Antibody variants against a bacterial 8-oxo-dGTP diphosphatase

The target is 8-oxo-dGTP diphosphatase from Desulfovibrionaceae, an enzyme that breaks down an oxidized nucleotide before it can enter DNA. The site spans several strands, their neighboring loops and a short stretch of helix. The binder is an antibody Fv, made of heavy and light variable domains. All structures and binding effects here are computed predictions, and experiments might show something different.

Target sequence: MTRRIPIPVVAGIIWKEGQFLCAERPQGKDYAGWWEFPGGKVEKNESLGNALVRELQEELGITPTRFDFWIEKIVDYPEYTVKLHFFDIWEFTGEVTSLENQRFDWFNLTALVNVKFLPVNYKILEMLQTRELRSNT

Starting antibody: VH: QVQLVESGGGVVQPGRSLRLSCAASGFTVSDAAMHWVRQAPGKGLEWVAVIRARDDKTYSVDSVKGRFTISRDNSKNTLFLQMNSLRAEDTAVYYCAKLSVGPFSPGPRAVWGQGTTVTVSS VL: QSVLTQPPSVSAAPGQKVTISCSGSSSNSGLWVISWYQQLPGTAPKLLIYDVTFRASGIPDRFSGSKSGTSTTLGITGLQTGDEADYYCGTFDEDAFAYVFGGGTKLTVL

Predicted structure:
């Protein structure tokens, strides 16, 4: 049976006081100045949870202590397939620090006008807004 | 080092068939998404078809569905376009291209061949 | 699904700057990986810019790419007569699983 093996990726929706943390892509990279959820590729023989913890430690200097899987999204490209895994991160230790020269900021779902998010994230943000409306009713 | 060389173009009558070849060197053709793109005289670029890396799934523009088939022979590192039921509007230069997309794409983001000319006329 | 719209032509004097826009019609995913191609008369297309802003190997820094919203722009400074060509934007449309080119822009250096 011939098939593609998806490239696993983890991303964190880090919550604090009703806001979530995003990273700005740094200068010298594609989409410099565009915002994304923190995360990265899952390494060989690494669990999704371990990848999430490692990526957030490397990028932000924080350690997630309470987090839940939320949703996965498969994106097919002509050369490969990506499997994105999104986690809600409710609690963490450490202080958010820019360890890879990325800007970070806290965003409110109701105030995202004029923020440039990577295009793949707009569907995720829409789903997140719908989810949060249902939680508040 | 990375090269694509098209061949098989020519003059044919409407309703006939032609098979284009694209010999690839400097990379393994099955590891890449391979495309055919055409350009009619005096016109812009028109995407024709793609064959996906590894799993051989194919997609094509509606105007050629049922008539054109993209394929590859991995043992010869060669891409093909089988063109059946040719029409005058298929007259164009046909380019073989590697068009890489996505955040994890390796190597150069695009490689083009020099093209091969297909003329369909009575 | 996606339609990439470019102006049909632009012109400027040698040494000046020109910009060429590429606007998407509404595809959710196709617009974040825009490439720019130069086609000199009688030749195959050549990659200038990939992933919106990155120059291909050997492309001088007077060629640049940028993005604002759904619109992507190719900028060319220090125009030379050798820059007269057709310029195409291109992107992958995930919904149609098809590569899409803009209609092309003819640059004239006056």
């Amino acid at each position: 049976m011939t098939r593609r093996i998806p490239i696993p990726v983890v991303a964190g929706i880090i919550w604090k006081e009703g806001q979530f943390l995003c990273a700005e892509r740094p200068q010298g990279k594609d989409y410099a100045g565009w915002w994304e959820f923190p995360g990265g590729k899952v390494e060989k023989n690494e669990s999704l949870g371990n990848a999430l913890v490692r990526e957030l430690q490397e990028e932000l200097g924080i350690t997630p202590t309470r987090f839940d899987f939320w949703i996965e999204k498969i994106v097919d490209y002509p050369e490969y397939t990506v499997k994105l895994h999104f986690f809600d991160i409710w609690e963490f230790t450490g202080e958010v620090t820019s360890l890879e020269n990325q800007r970070f900021d806290w965003f409110n779902l109701t105030a995202l006008v004029n923020v440039k998010f990577l295009p793949v994230n707009y569907k995720i943000l829409e789903m997140l807004q719908t989810r949060e409306l249902r939680s508040n009713t | 080092q990375v090269q694509l060389v098209e061949s098989g173009g020519g003059v044919v009558q409407p309703g006939r068939s032609l098979r284009l070849s694209c010999a690839a060197s400097g990379f393994t053709v099955s590891d890449a998404a391979m495309h055919w793109v055409r350009q009619a005289p005096g016109k812009g670029l028109e995407w024709v078809a793609v064959i996906r890396a590894r799993d051989d799934k194919t997609y094509s523009v509606d105007s050629v569905k049922g008539r054109f088939t993209i394929s590859r022979d991995n043992s010869k590192n060669t891409l093909f376009l089988q063109m059946n039921s040719l029409r005058a509007e298929d007259t164009a230069v046909y380019y073989c291209a590697k068009l890489s997309v996505g955040p994890f794409s390796p190597g150069p983001r695009a490689v083009w061949g020099q093209g091969t000319t297909v003329t369909v006329s009575s | 699904q996606s339609v990439l719209t470019q102006p049909p032509s632009v012109s400027a004097a040698p040494g000046q700057k020109v910009t060429i826009s590429c606007s998407g019609s509404s595809s959710n995913s196709g617009l974040w990986v825009i490439s720019w191609y130069q086609q000199l008369p009688g030749t195959a297309p050549k990659l200038l810019i990939y992933d919106v802003t990155f120059r291909a190997s050997g492309i001088p820094d007077r060629f640049s790419g940028s993005k604002s919203g759904t619109s992507t722009t190719l900028g060319i400074t220090g125009l030379q007569t050798g820059d007269e060509a057709d310029y195409y934007c291109g992107t992958f449309d995930e919904d149609a699983f098809a590569y899409v080119f803009g209609g092309g822009t003819k640059l004239t250096v006056l």

Antibody residues carry the prefix H: for heavy or L: for light, and target residues have none. Numbering runs sequentially along each chain and follows no antibody scheme. Each design is built on, and compared with, the current lead, which at first is the starting antibody.

What happens when H:arginine 52 to asparagine is paired with L:tryptophan 32 to tyrosine?

Result: Predicted affinity decreases. In CDR-H2, H:Arg52 forms a salt bridge with Asp76 and lies against Arg4, despite their shared positive charge. L:Trp32, in CDR-L1, has no consistent target contact. Losing the salt bridge is a plausible cause, but the new complex cannot be modelled reliably, and the two effects cannot be separated.

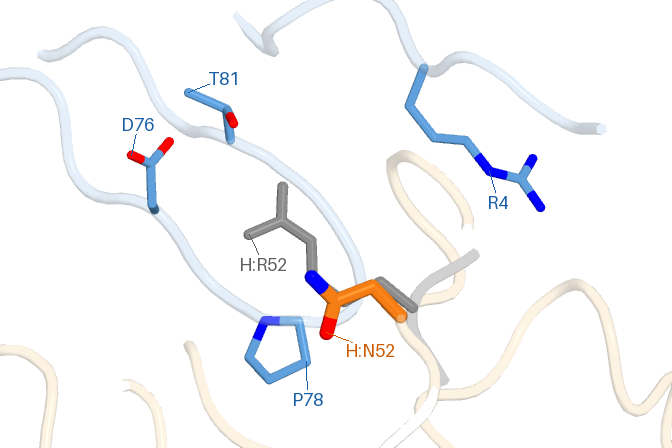
H:arginine 52 to asparagine, with the old side chain in gray, the new one in orange, and target residues Arg4, Asp76, Pro78 and Thr81 in blue. Only one of the repeated predictions is pictured each time, with dashes for its possible hydrogen bonds; the description keeps to bonds found in a majority of the models.

How does H:arginine 52 to aspartate fare alone?

Result: The mutation is predicted to destabilize the complex. No dependable binding geometry emerges, so the explanation rests on chemistry. A negative side chain might suit Arg4, but it gives up the salt bridge with Asp76 and could repel that residue.

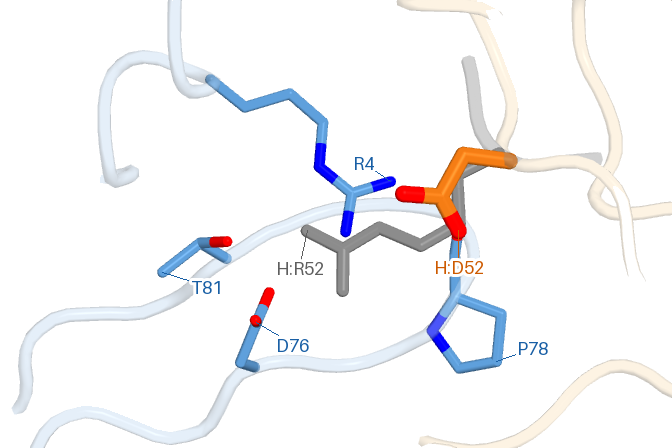
H:arginine 52 to aspartate, beside the target's Arg4, Asp76 and Pro78.

What does H:leucine 99 to isoleucine do in CDR-H3?

Result: Predicted affinity increases, and this design becomes the current lead. Neither side chain makes lasting contact with the target, so contacts do not explain the gain. Isoleucine branches closer to the backbone, which may help shape the loop.

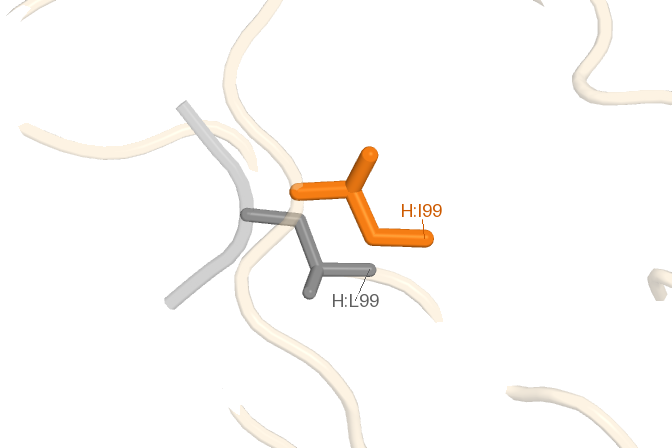
H:leucine 99 to isoleucine, with no target residue near enough to draw.

What is the effect of H:arginine 52 to alanine?

Result: Predicted affinity falls. Alanine loses the Asp76 salt bridge and only grazes Arg4 and Pro78, both of which the arginine rests against. H:Lys57 picks up a salt bridge to Asp76, and L:Glu94 gains a hydrogen bond to Tyr77. Apparently neither these additions nor relief from the like charge of Arg4 makes up for the missing arginine.

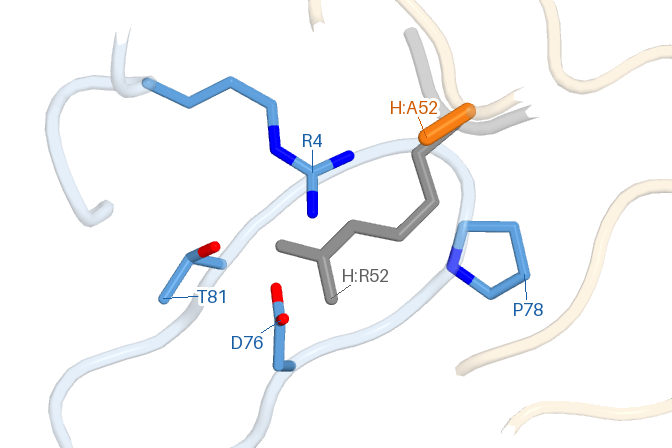
H:arginine 52 to alanine, near target residues Arg4, Asp76 and Pro78.

How does the complex respond to L:valine 33 to phenylalanine?

Result: It is predicted to be less stable. L:Val33, in CDR-L1, nestles against Tyr31 and Pro119. A phenyl ring may be too bulky for that space, though the variant has no reliable placement on the target to confirm this.

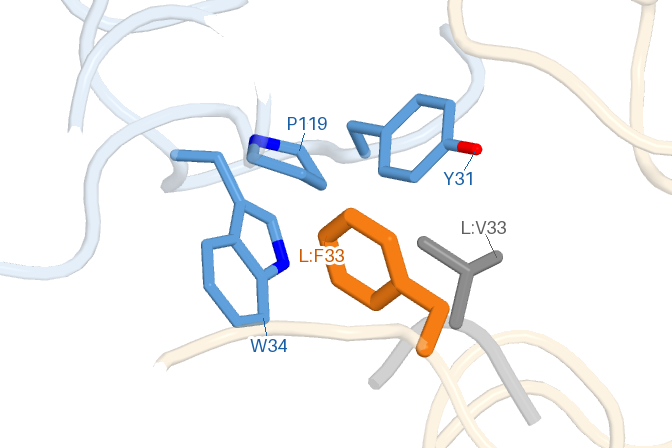
L:valine 33 to phenylalanine, with the target's Tyr31, Trp34 and Pro119.

What follows from H:valine 101 to leucine in CDR-H3?

Result: Predicted affinity is about the same, so the current lead keeps valine. Leucine preserves the contact with Pro78. Its backbone and that of H:Gly102 gain hydrogen bonds to Glu79, while H:Ser105 bonds to Tyr80. In exchange, H:Ser100 loses its bond to Glu79, L:Leu31 leaves Tyr122, and L:Phe97 leaves Tyr77. The gains and losses seem to cancel.

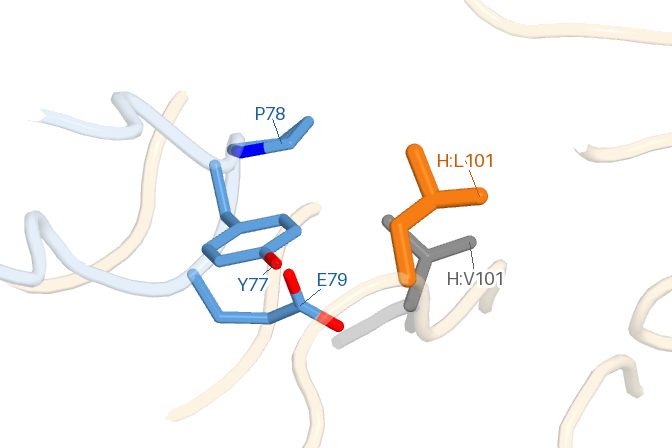
H:valine 101 to leucine, alongside target residues Tyr77, Pro78 and Glu79.

Farther along that loop, what about H:phenylalanine 104 to methionine?

Result: Predicted stability holds roughly level, and the current lead stays. The phenyl ring contacts Val9, Lys41, Tyr80 and Val82. Methionine gives up Val9 and Lys41 but retains the others, along with the backbone hydrogen bond to Tyr80. A flexible hydrophobic side chain appears able to stand in for the ring.

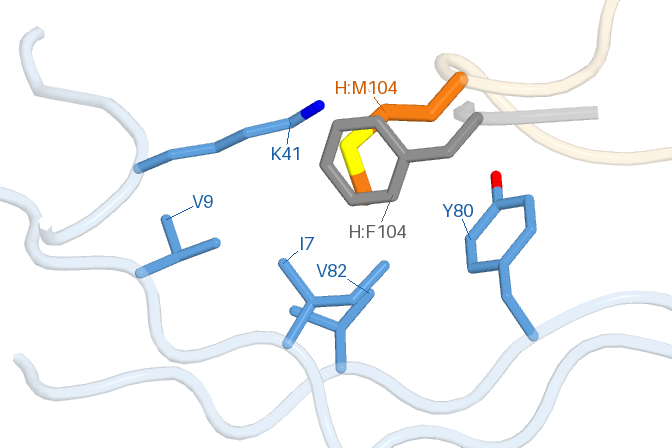
H:phenylalanine 104 to methionine, among the target's Ile7, Val9, Lys41, Tyr80 and Val82.

What comes of combining H:arginine 52 to glutamate with L:leucine 31 to valine?

Result: Predicted affinity decreases sharply, and the bound arrangement is too uncertain to inspect. Glutamate would replace the attraction to Asp76 with repulsion, while the shorter valine in CDR-L1 might lose leucine's contact with Tyr122. Either mutation or both could be responsible.

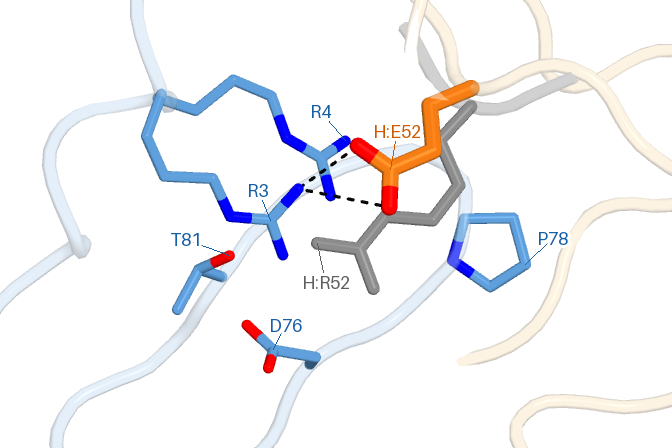
H:arginine 52 to glutamate, with target residues Arg3, Arg4, Asp76 and Pro78.

How does H:alanine 33 to glycine play out in CDR-H1?

Result: It is predicted to stabilize the complex, and it joins H:Ile99 in the current lead. Alanine sits against Pro78, whereas glycine only brushes Pro78 and Glu79. Elsewhere, H:Ser105 gains a backbone hydrogen bond to Tyr80. Removing the methyl group may let the heavy-chain loops settle better around this turn of the target.

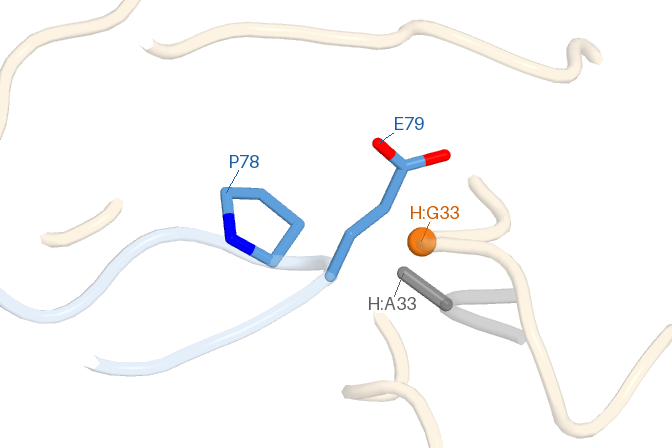
H:alanine 33 to glycine, next to the target's Pro78 and Glu79.

What do H:alanine 32 to histidine and H:valine 101 to methionine do together?

Result: Predicted affinity decreases. In CDR-H1, alanine skims Glu79, and histidine adds only a faint contact with Pro78. Methionine keeps valine's contacts with Tyr77 and Pro78 and adds a backbone hydrogen bond to Glu79. However, H:Phe104 loses Ile7, and the salt bridge from L:Asp95 to Lys123 disappears. The added bulk may shift the antibody, though neither mutation can be singled out.

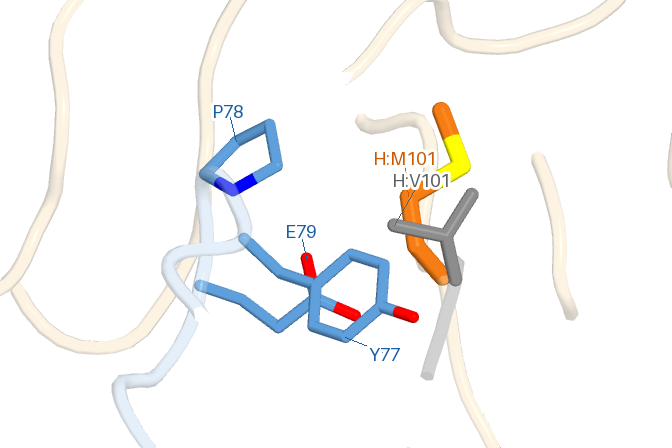
H:valine 101 to methionine, beside target residues Tyr77, Pro78 and Glu79.

What happens with H:arginine 54 to glycine in CDR-H2?

Result: Predicted affinity is essentially unchanged, and the mutation is not kept. The arginine makes only glancing contact with Thr2, as does the glycine with Arg4. H:Arg52 also stops resting against Arg4. Unlike that neighbor, H:Arg54 seems to contribute little.

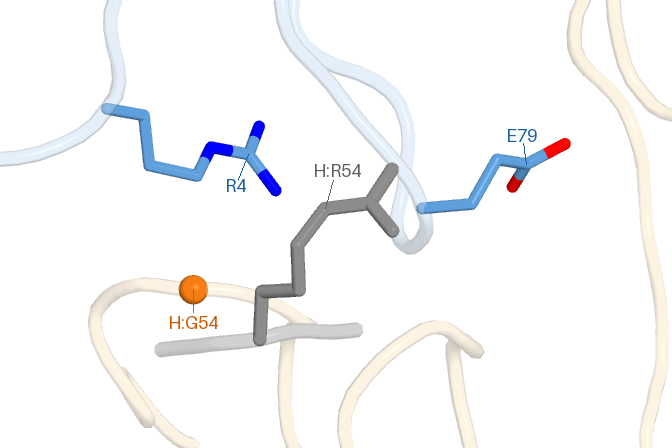
H:arginine 54 to glycine, with the target's Arg4 and Glu79.

In CDR-L2, what is the effect of L:valine 52 to aspartate with L:phenylalanine 54 to threonine?

Result: Predicted affinity increases greatly, and both mutations enter the current lead. L:Asp52 keeps valine's contact with Trp34 and adds a salt bridge to Lys116. L:Thr54 hardly reaches Ala32, which the phenylalanine leans on. Meanwhile, L:Leu31 gains contacts with Trp34 and Lys116, and the H:Pro103 backbone gains a hydrogen bond to Arg25, although H:Phe104 loses Ile7. The new charge pair is an appealing explanation, but the credit belongs to the mutations jointly.

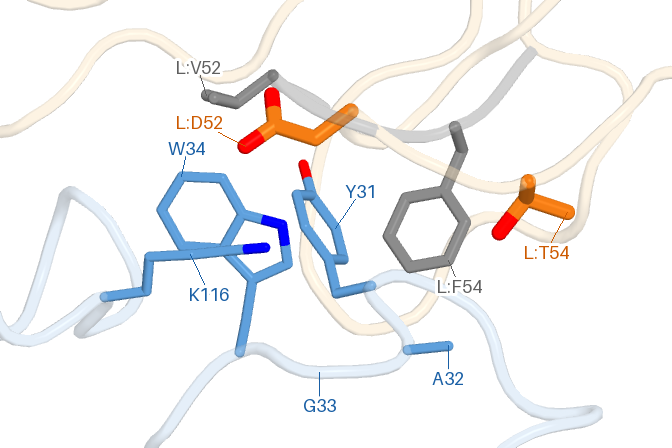
L:valine 52 to aspartate and L:phenylalanine 54 to threonine, near target residues Tyr31, Ala32, Trp34 and Lys116.

How does H:valine 101 to isoleucine compare?

Result: It is predicted to destabilize the complex. In the current lead, valine touches Tyr77 and Pro78 and bonds to Glu79 through its backbone. Isoleucine retains only Pro78. Backbone hydrogen bonds from H:Ala53 to Arg4 and from H:Gly107 to Asp30 also vanish, while H:Arg54 gains contact with Arg4. Since leucine is tolerated in an earlier design, shape or context probably matters more than size alone.

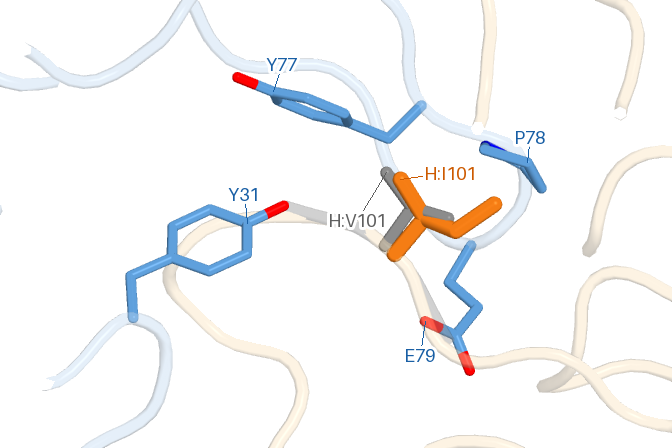
H:valine 101 to isoleucine, with the target's Tyr31, Tyr77, Pro78 and Glu79.

What about L:asparagine 28 to isoleucine together with L:glutamate 94 to valine?

Result: Predicted affinity goes down. In CDR-L1, asparagine's slight contacts with Tyr122 and Lys123 give way to isoleucine lying against Glu126. In CDR-L3, valine contacts Tyr77 as glutamate does. H:Arg54 gains a hydrogen bond to the Glu79 backbone and H:Pro103 meets Tyr80, but H:Ala53 loses its bond to Arg4 and H:Arg109 leaves Tyr31. A hydrophobic group may be a poor partner for Glu126, yet these mixed changes identify no clear cause.

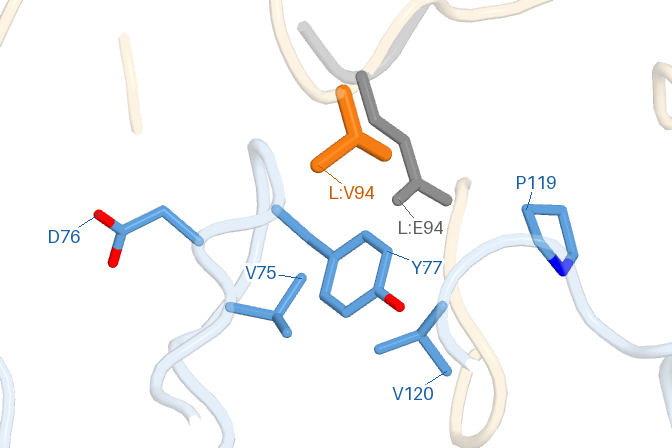
L:glutamate 94 to valine, near target residues Val75, Asp76, Tyr77 and Pro119.

How do H:lysine 98 to arginine and H:serine 100 to tyrosine fare in CDR-H3?

Result: The pair is predicted to destabilize the complex severely. Arginine turns lysine's marginal contact with Glu79 into a salt bridge, but tyrosine loses serine's hydrogen bond to Glu79 and only grazes Asp30 and Tyr31. H:Gly33 and H:Arg54 gain hydrogen bonds to Glu79, with H:Arg54 also nearing the like charge of Arg4. H:Pro103 loses its bond to Arg25, and H:Phe104 loses Val9 and Lys41. Together, the mutations may displace the loop at a cost the new salt bridge cannot repay.

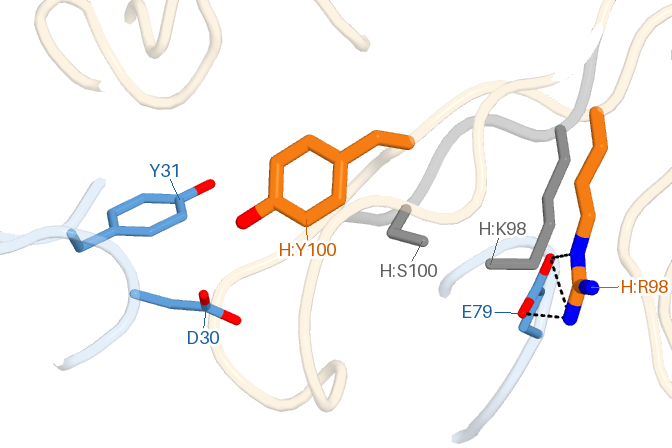
H:lysine 98 to arginine and H:serine 100 to tyrosine, with the target's Asp30, Tyr31 and Glu79.

The best design overall combines H:alanine 33 to glycine, H:leucine 99 to isoleucine, L:valine 52 to aspartate and L:phenylalanine 54 to threonine. Its predicted affinity is far above that of the starting antibody, and its interface is modelled with confidence.

Final antibody: VH: QVQLVESGGGVVQPGRSLRLSCAASGFTVSDAGMHWVRQAPGKGLEWVAVIRARDDKTYSVDSVKGRFTISRDNSKNTLFLQMNSLRAEDTAVYYCAKISVGPFSPGPRAVWGQGTTVTVSS VL: QSVLTQPPSVSAAPGQKVTISCSGSSSNSGLWVISWYQQLPGTAPKLLIYDDTTRASGIPDRFSGSKSGTSTTLGITGLQTGDEADYYCGTFDEDAFAYVFGGGTKLTVL

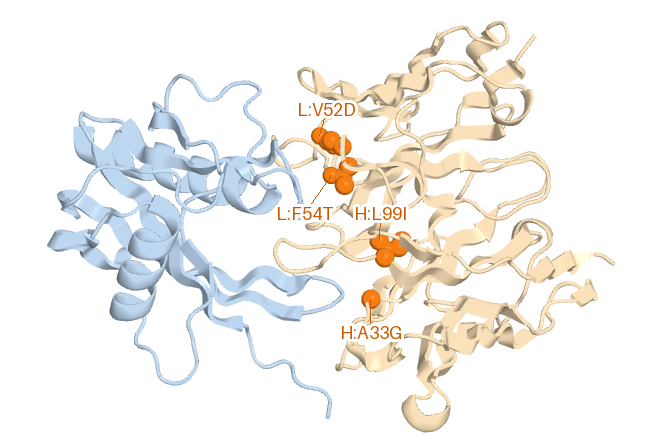
The final complex, with the target in pale blue, the antibody in pale orange, and side chains that differ from the start as orange spheres.

The predictions favor a close fit around the target's Asp76 to Tyr80 stretch. That means a long, positive H:Arg52 facing Asp76, a tiny H:Gly33 beside Pro78, and a compact H:Val101 against Tyr77 and Pro78, joined by the rings of L:Phe92 and L:Phe97. Small, polar H:Ser100 and H:Ser105 supply hydrogen bonds to Glu79. H:Phe104 covers Tyr80 and Val82, where methionine also serves, and H:Ile99 appears to help indirectly.

Around that core, the models favor modest hydrophobic side chains near Trp34, as in L:Leu31 and L:Val33, and complementary charges. H:Asp55 meets Arg4, H:Arg109 meets Asp30, L:Asp95 meets Lys123, and L:Asp52, introduced together with L:Thr54, meets Lys116.

The predictions argue against making H:Arg52 small or acidic, putting a ring in place of L:Val33, or swapping H:Val101 for isoleucine. They also disfavor making L:Asn28 and L:Glu94 both hydrophobic, enlarging H:Ala32 and H:Val101 together, and especially enlarging H:Lys98 and H:Ser100 together.